The binder, an antibody Fv, covers a largely helical surface on a transcriptional regulator from Stenotrophomonas. Its VH domain lies over the end of a helix, the following loop and a neighboring hydrophobic patch, while VL meets the next, more polar helix. Nothing here rests on measured binding; every structure and every effect is a prediction.

Target sequence: MPSQLAQPSTRQRFGNRLQVARKAMGLTQQQLGTRIGLEIDVAATRINRYERGVHDPDSETAQRLAKELGLPLAYLYSDNDILAEAILTFAKLPLESQEEALSLLKSLVNRQPGDKSPE

Starting design: VH: EVQLVESGGGLVQPGGSLRLSCAASGFSSENSQSHWVRQAPGKGLEWVAYIAFFGGSSSYADSVKGRFTISADTSKNTAYLQMNSLRAEDTAVYYCARNEGKEDDDDSDTSTNKMEYWGQGTLVTVSS VL: DIQMTQSPSSLSASVGDRVTITCRASQSIGNYLAWYQQKPGKAPKLLIYSASSLQSGVPSRFSGSRSGTDFTLTISSLQPEDFATYYCQQNWGKQWTFGQGTKVEIK

Predicted complex (target, then binder):
């Protein structure tokens, strides 16, 4: 059940998304850590600390994590879950479909209530 | 409860193509991985490919790399194996196998690295 | 690729015998090894995961162990339903690999 408390921090969101993705791939923390270049004897501890939000990976480590999990880096850092899902879904599309989806999104922005609608 | 049903096997000429499907029920599509394992007549098991439904990360055995493509449709809880440039040595029974990802099993050494559930297999025959 | 060398390729045994089957990995794979049983015309069945963990519903006469890169499946007292082919399988790497199998036949 989601918490009734304050929204998770950036560090907590990153960690939660990392854990979900890792488990979905059937990887242990040790496997993930060694695949991104961590030594086997510290790999599990380092990944666990990222997942619990105790430490931030640097930007290069975050990119290695995203690449290994097949995720856009932006997904891990997204401000909210709807945006995260949109990023992940968009990234799965072939280029032609991405262009079509972007065009549709731009069209929806132009039709928002309270915006001036070009006709 | 949990079921895996393979389909799409059959007879095909060398150089031809075939698409296998593995329809699953009783799994969350977002928290599982799908594998294909094949067995040539009278031979042992050969792991072929894997895909994670979340994110779409995939991996292939060297014997099929460049010819086979694994994909997944999360809305249908179904994995696919597109087989192109088929050869006689691809003749085998193709099994779909899956592991049910458990949310609270993050500290377990290798507990999620198993093929727990298997379909009954679908026969692919590549012959002139 | 990580190669799994399984031995013996076949063996004959009597009901009640203690049976051991070994696998050697071509490199360190930790405990990332599983054992499967397959009967003719059937899909494989998982017996052991994580080198030594018994899968739910599998009889306790099956056990697995590791020494370095050497792995052993033991059947402490062979039963009639245990005549089958057994496979080890590593799952440390991005590519998973099976051993070539061990056929256990009735003597």

Numbering runs sequentially along each chain and follows no antibody scheme. Residues marked VH or VL belong to the binder, and all others to the target. Each mutant is built on and compared with the template, the best design so far.

The first mutant combines VH Y50R, VH T112S and VL Y32F, and computed binding falls sharply. In the template, VH Tyr50 grazes Met25, VH Thr112 hydrogen-bonds to the Gly26 backbone, and VL Tyr32 hydrogen-bonds to Thr28 and Gln30. Phenylalanine lacks the tyrosine hydroxyl, a plausible cost, but the mutant has no reliable pose and the edits cannot be separated.

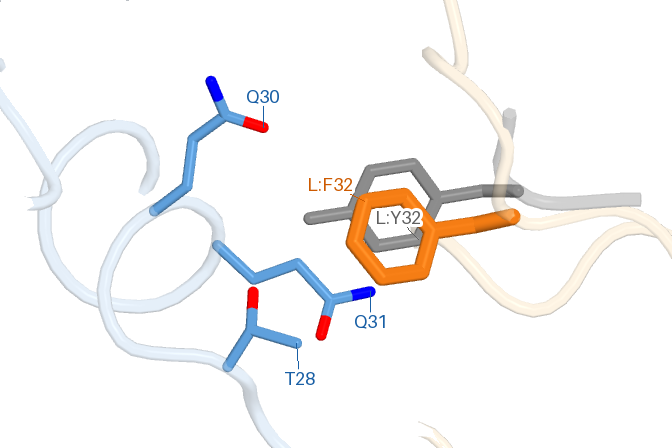
VL Y32F near target Thr28, Gln30 and Gln31, with the old side chain gray, the new one orange and target residues blue. Dashes in these pictures mark polar contacts in a single prediction; a bond that most other predictions lack is treated as absent in the text.

VH Q33R, in CDR-H1, is predicted to be neutral. Arginine keeps the hydrogen bond to the Ala24 backbone and adds one to that of Lys23. However, VH Thr112 loses Gly26 and VH Asn113 loses its bond to Gln31, so gains and losses may cancel. The template stays.

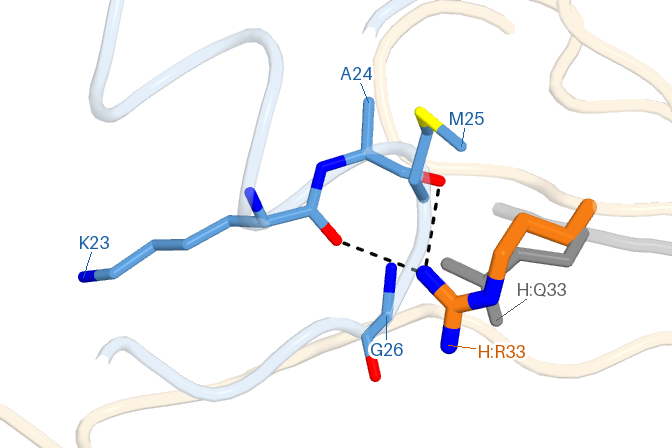
VH Q33R beside target Lys23, Ala24, Met25 and Gly26.

Pairing VH D106Y with VL W92D makes the modelled interaction weaker. VH Asp106 only brushes Lys23, whereas VL Trp92 in CDR-L3 spreads across Gln30, Gln31, Thr34 and Ile40. A small, charged aspartate is unlikely to replace that broad ring, though the mutant's placement is uncertain.

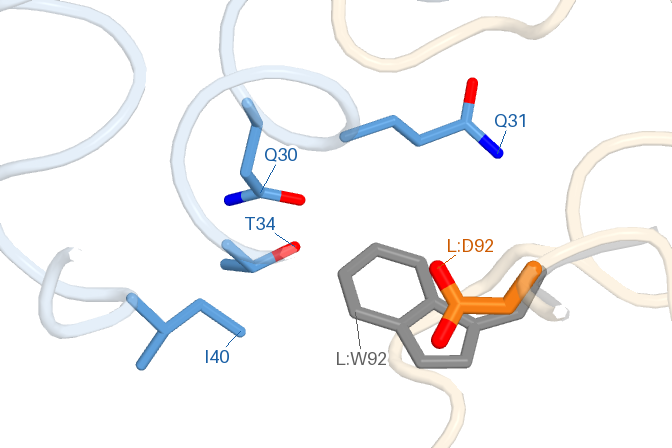
VL W92D with target Gln30, Gln31, Thr34 and Ile40.

VH E30R is favored by the calculation and becomes the template. This CDR-H1 position barely reaches the target before or after, while VH Asp107 newly rests on Gln29 but also nears the like-charged Glu51. These contacts do not clearly explain the gain.

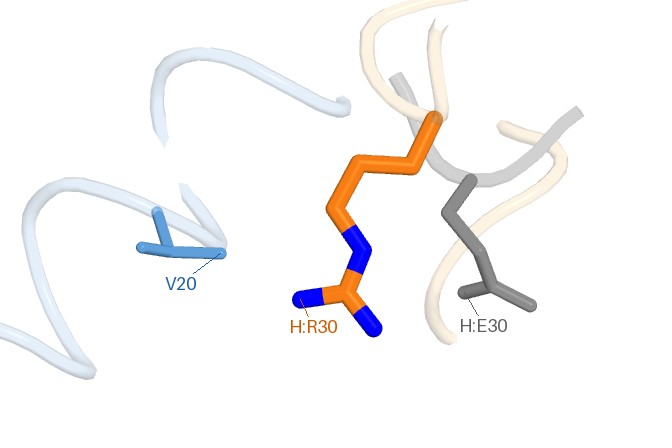
VH E30R near target Val20.

With VH G55N and VH G101A, computed binding goes up, and both are carried forward. Each glycine offered little contact. Now VH Asn55 in CDR-H2 hydrogen-bonds to the Leu69 backbone, VH Ala101 in CDR-H3 leans on Lys23, and the VH Phe54 backbone bonds to Lys92. These gains seem to outweigh contacts lost at VH Ser57 and VH Thr112.

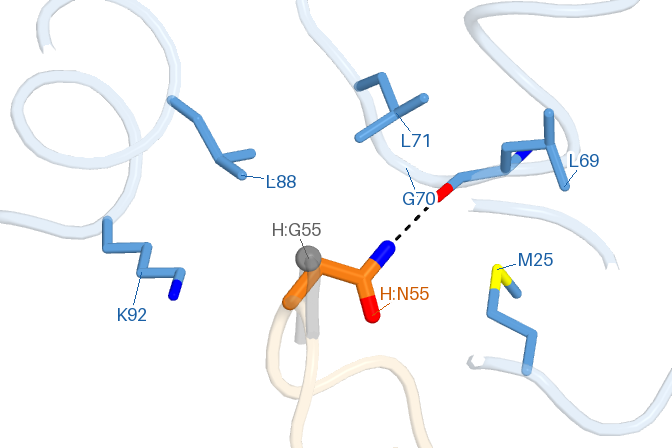
VH G55N among target Met25, Leu69, Gly70, Leu71, Leu88 and Lys92.

The mutant with VH S32Y, VH Y50F and VL K94N is expected to be a much weaker binder. VH Tyr50 bonds to the Met25 backbone in the current template, which the phenylalanine side chain cannot do. Uncharged asparagine gives up the VL Lys94 salt bridge to Glu68, and VH Tyr32 adds almost no contact. Either polar loss could matter.

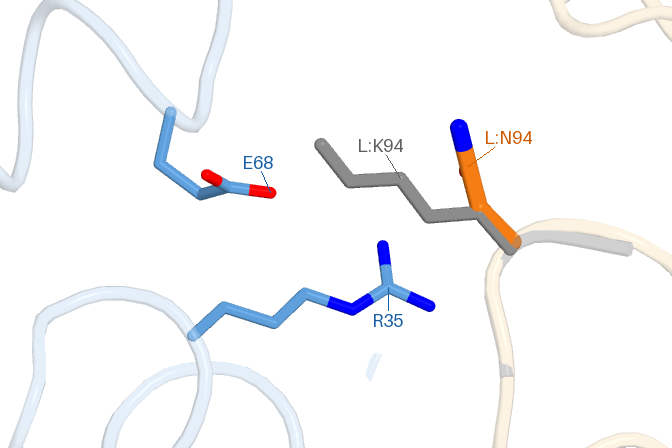
VL K94N near target Arg35 and Glu68.

VH F54S with VL Y32S is strongly disfavored by the calculation. No dependable pose emerges, but the template shows what is removed: VH Phe54 sits against Ala21, Ala24 and Leu88, and VL Tyr32 against Thr28 and Gln31. Serine is probably too small to replace these rings.

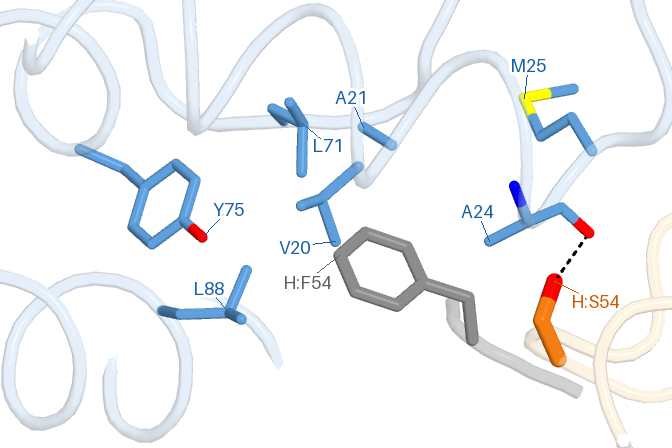
VH F54S amid target Val20, Ala21, Ala24, Met25, Leu71, Tyr75 and Leu88.

For VH R30Y plus VH F54K, the modelled interaction gets far weaker, again without a trustworthy pose. In this template VH Arg30 forms a salt bridge with Glu85, which may explain its earlier benefit. Tyrosine cannot supply that charge, and lysine would bring a charge into the hydrophobic patch.

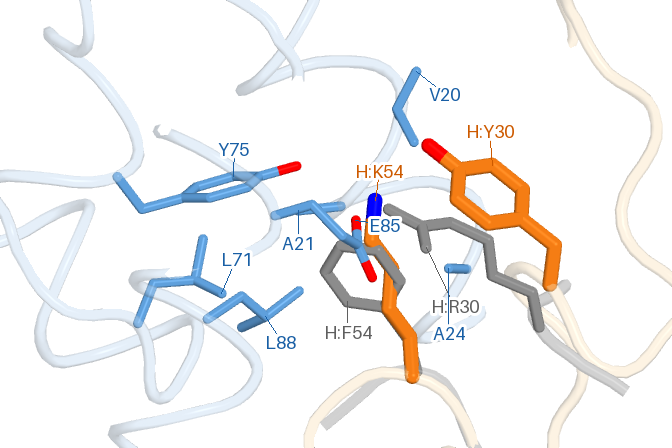
VH F54K and VH R30Y, laid onto the earlier pose, with target Val20, Ala21, Ala24, Leu71, Tyr75, Glu85 and Leu88.

Together, VH N31Y, VH E103L and VH D109S are predicted to be beneficial, and all enter the template. Each replaces a residue that scarcely met the target. VH Tyr31 packs against Val20, VH Leu103 lies along Lys23 and bonds to it through its own backbone, and VH Ser109 touches Gln30. Lysine's long hydrocarbon stem can suit a nonpolar partner, though no edit is isolated here.

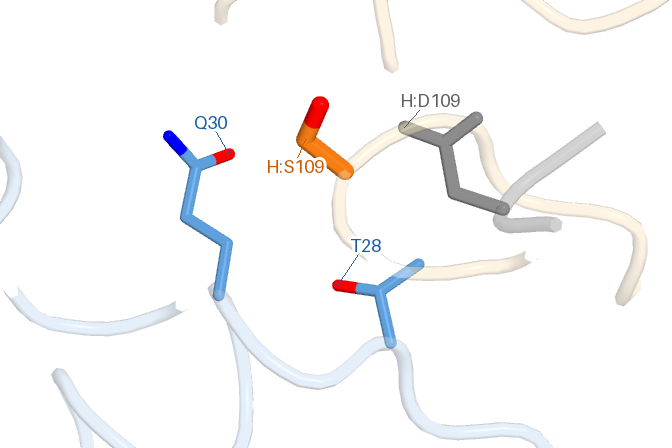
VH D109S near target Thr28 and Gln30, with the old binder laid onto the new pose.

VH N55T, VH A101G and VH S108D leave computed binding about level, so the template stands. Threonine trades the Leu69 hydrogen bond for packing on Leu71, and glycine lets go of Lys23. VH Asp108 gains salt bridges to Arg22 and Lys23 just as VH Asp107 loses them, suggesting a handover with little net benefit.

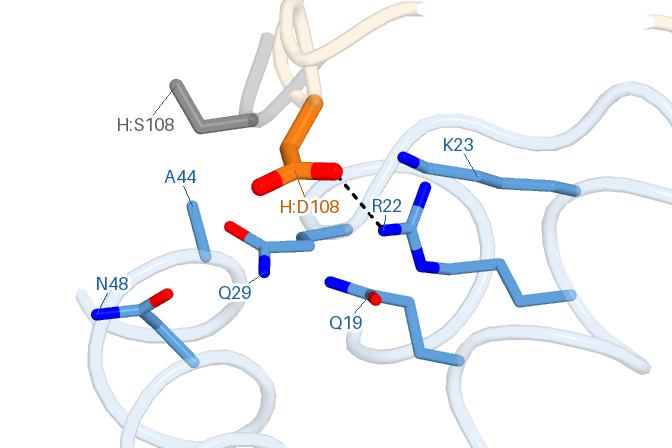
VH S108D among target Gln19, Arg22, Lys23, Gln29, Ala44 and Asn48.

Combining VH A52N and VH S111N is predicted to be highly deleterious. VH Asn52 keeps alanine's contact with Met25 and even bonds to the Ala24 backbone, while VH Asn111 stays peripheral. Yet VH Gln33 and VH Ser57 come off Met25, and VH Tyr31 leaves Val20. The larger residue at VH 52 may crowd its neighbors.

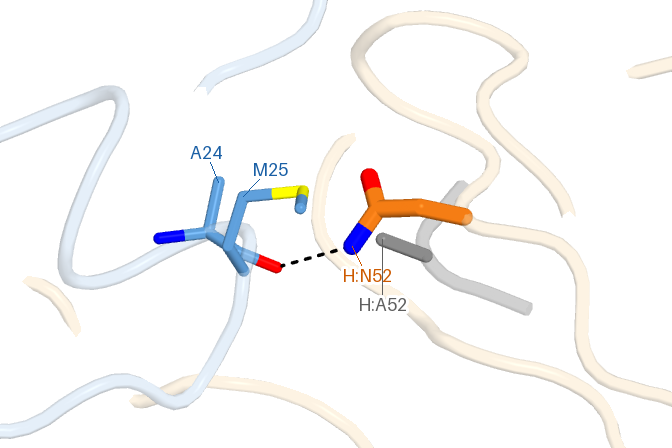
VH A52N beside target Ala24 and Met25.

Computed binding drops steeply with VH L103A and VL W92V. Alanine hardly reaches Lys23, and valine retains only a glancing contact with Gln31, losing the tryptophan's packing and its backbone bonds to Gln31 and Arg35. Nonpolar character alone appears insufficient without size.

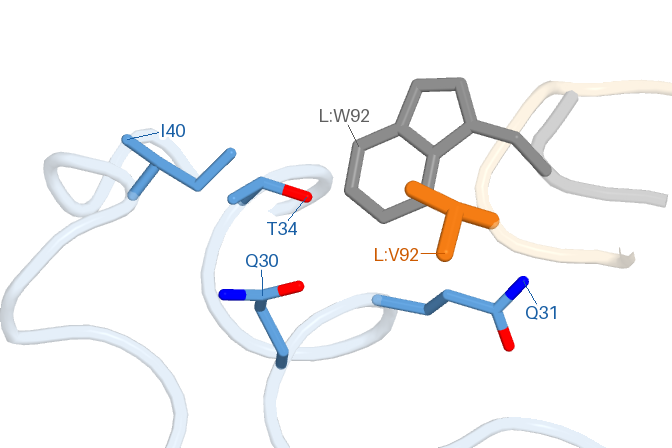
VL W92V with target Gln30, Gln31, Thr34 and Ile40.

The mutant carrying VH Y31K, VH F54M and VH S109F is expected to be a weaker binder. Methionine preserves much of the hydrophobic packing, and VH Phe109 reaches Ala44 as well as Gln30. Neither VH Lys31 nor VH Met54 packs on Val20, however, which may contribute even though VH Leu103 now does.

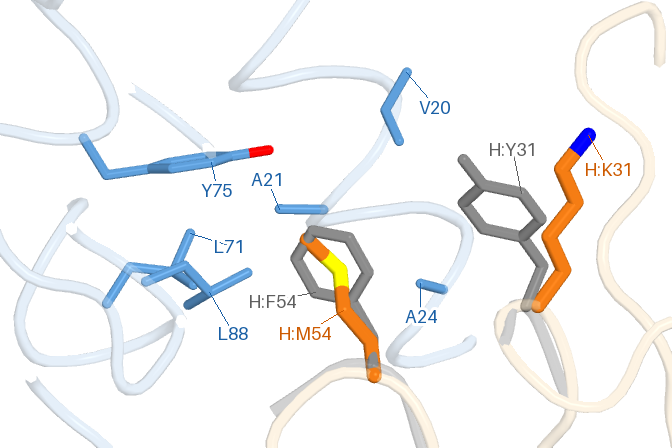
VH F54M and VH Y31K near target Val20, Ala21, Ala24, Leu71, Tyr75 and Leu88.

With VH F54E and VH K102Y, the modelled interaction gets much weaker. The pose shifts, glutamate keeps only Ala24 from the hydrophobic patch, and the VH Arg30 salt bridge disappears. VH 102 has little contact either way, so a charge against nonpolar residues is the likelier cause.

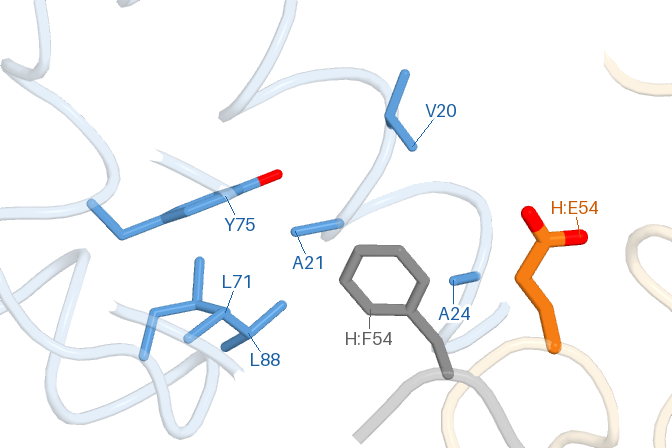
VH F54E amid target Val20, Ala21, Ala24, Leu71, Tyr75 and Leu88.

The calculation heavily disfavors VH Y31G with VH F54Y and VL G93Y. VH Tyr54 gains a hydrogen bond to Tyr75 but loses Leu88, and VH Gly31 has no side chain for Val20. VL Tyr93 lacks the glycine's backbone bond to Arg35, and VH Arg30 parts from Glu85. With so many losses, the added hydroxyl at VH 54 cannot be judged alone.

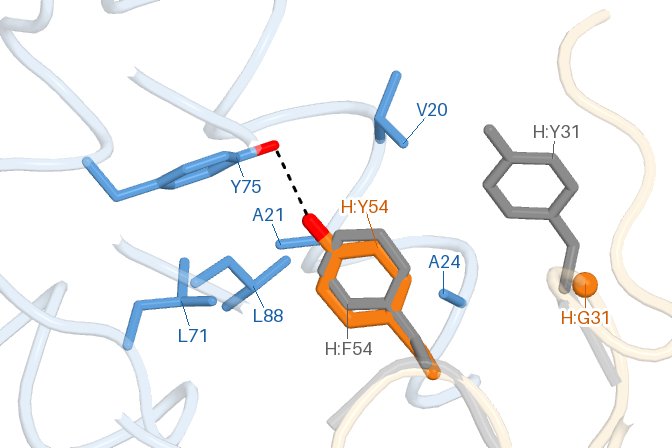
VH F54Y and VH Y31G near target Val20, Ala21, Ala24, Leu71, Tyr75 and Leu88.

On its own, VH N113E lowers computed binding. Asparagine rests on Gly26 and hydrogen-bonds to its backbone, whereas glutamate makes no lasting contact and VH Asp107 loosens too. An amide can donate a hydrogen bond to a backbone carbonyl and a carboxylate cannot, which may account for the difference.

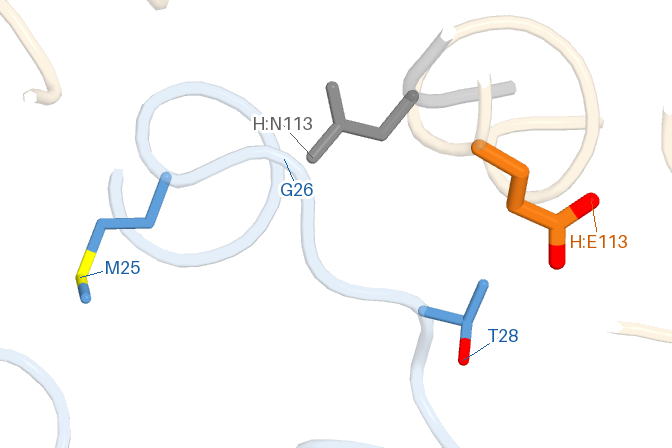
VH N113E near target Met25, Gly26 and Thr28.

VH R30F with VH D105E is predicted to be deleterious. VH Glu105 keeps the aspartate's backbone bond to Lys23, but VH Phe30 forfeits the Glu85 salt bridge and only skims Val20 and Ala24. The lost charge pair is the more plausible cause.

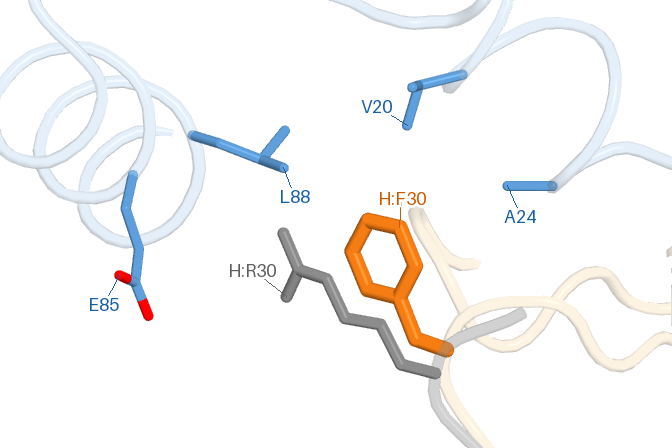
VH R30F near target Val20, Ala24, Glu85 and Leu88.

The best design overall carries VH E30R, N31Y, G55N, G101A, E103L and D109S, with VL unchanged. It is expected to be a much stronger binder than the start, and its interface is modelled with confidence.

Final design: VH: EVQLVESGGGLVQPGGSLRLSCAASGFSSRYSQSHWVRQAPGKGLEWVAYIAFFNGSSSYADSVKGRFTISADTSKNTAYLQMNSLRAEDTAVYYCARNEAKLDDDDSSTSTNKMEYWGQGTLVTVSS VL: DIQMTQSPSSLSASVGDRVTITCRASQSIGNYLAWYQQKPGKAPKLLIYSASSLQSGVPSRFSGSRSGTDFTLTISSLQPEDFATYYCQQNWGKQWTFGQGTKVEIK

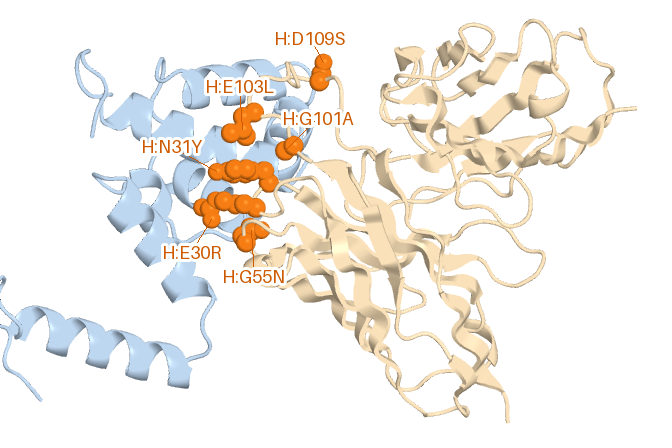
The final complex, with the target pale blue, the binder pale orange and side chains that differ from the start as orange spheres.

For this target, the predictions favor large side chains at the main packing sites: phenylalanine at VH 54 on the hydrophobic patch, tryptophan at VL 92 across Gln30 to Ile40, and tyrosine at VL 32 by Thr28. Tyrosine at VH 31 and leucine at VH 103 extend the packing to Val20 and Lys23, while VH 52 seems best kept small.

Around these, the predictions favor matched charges, with VH Arg30 facing Glu85, VL Lys94 facing Glu68 and a CDR-H3 aspartate facing Arg22 and Lys23. They also favor neutral hydrogen-bond donors toward exposed target backbone, as at VH Gln33, VH Tyr50, VH Asn55 and VH Asn113. They count against charge at VH 54, glutamate at VH 113, shrinking the aromatic residues, and gaining a hydrogen bond at the expense of nearby packing. Most of these preferences are inferred from combined edits, and only those for arginine over glutamate at VH 30 and asparagine over glutamate at VH 113 are isolated.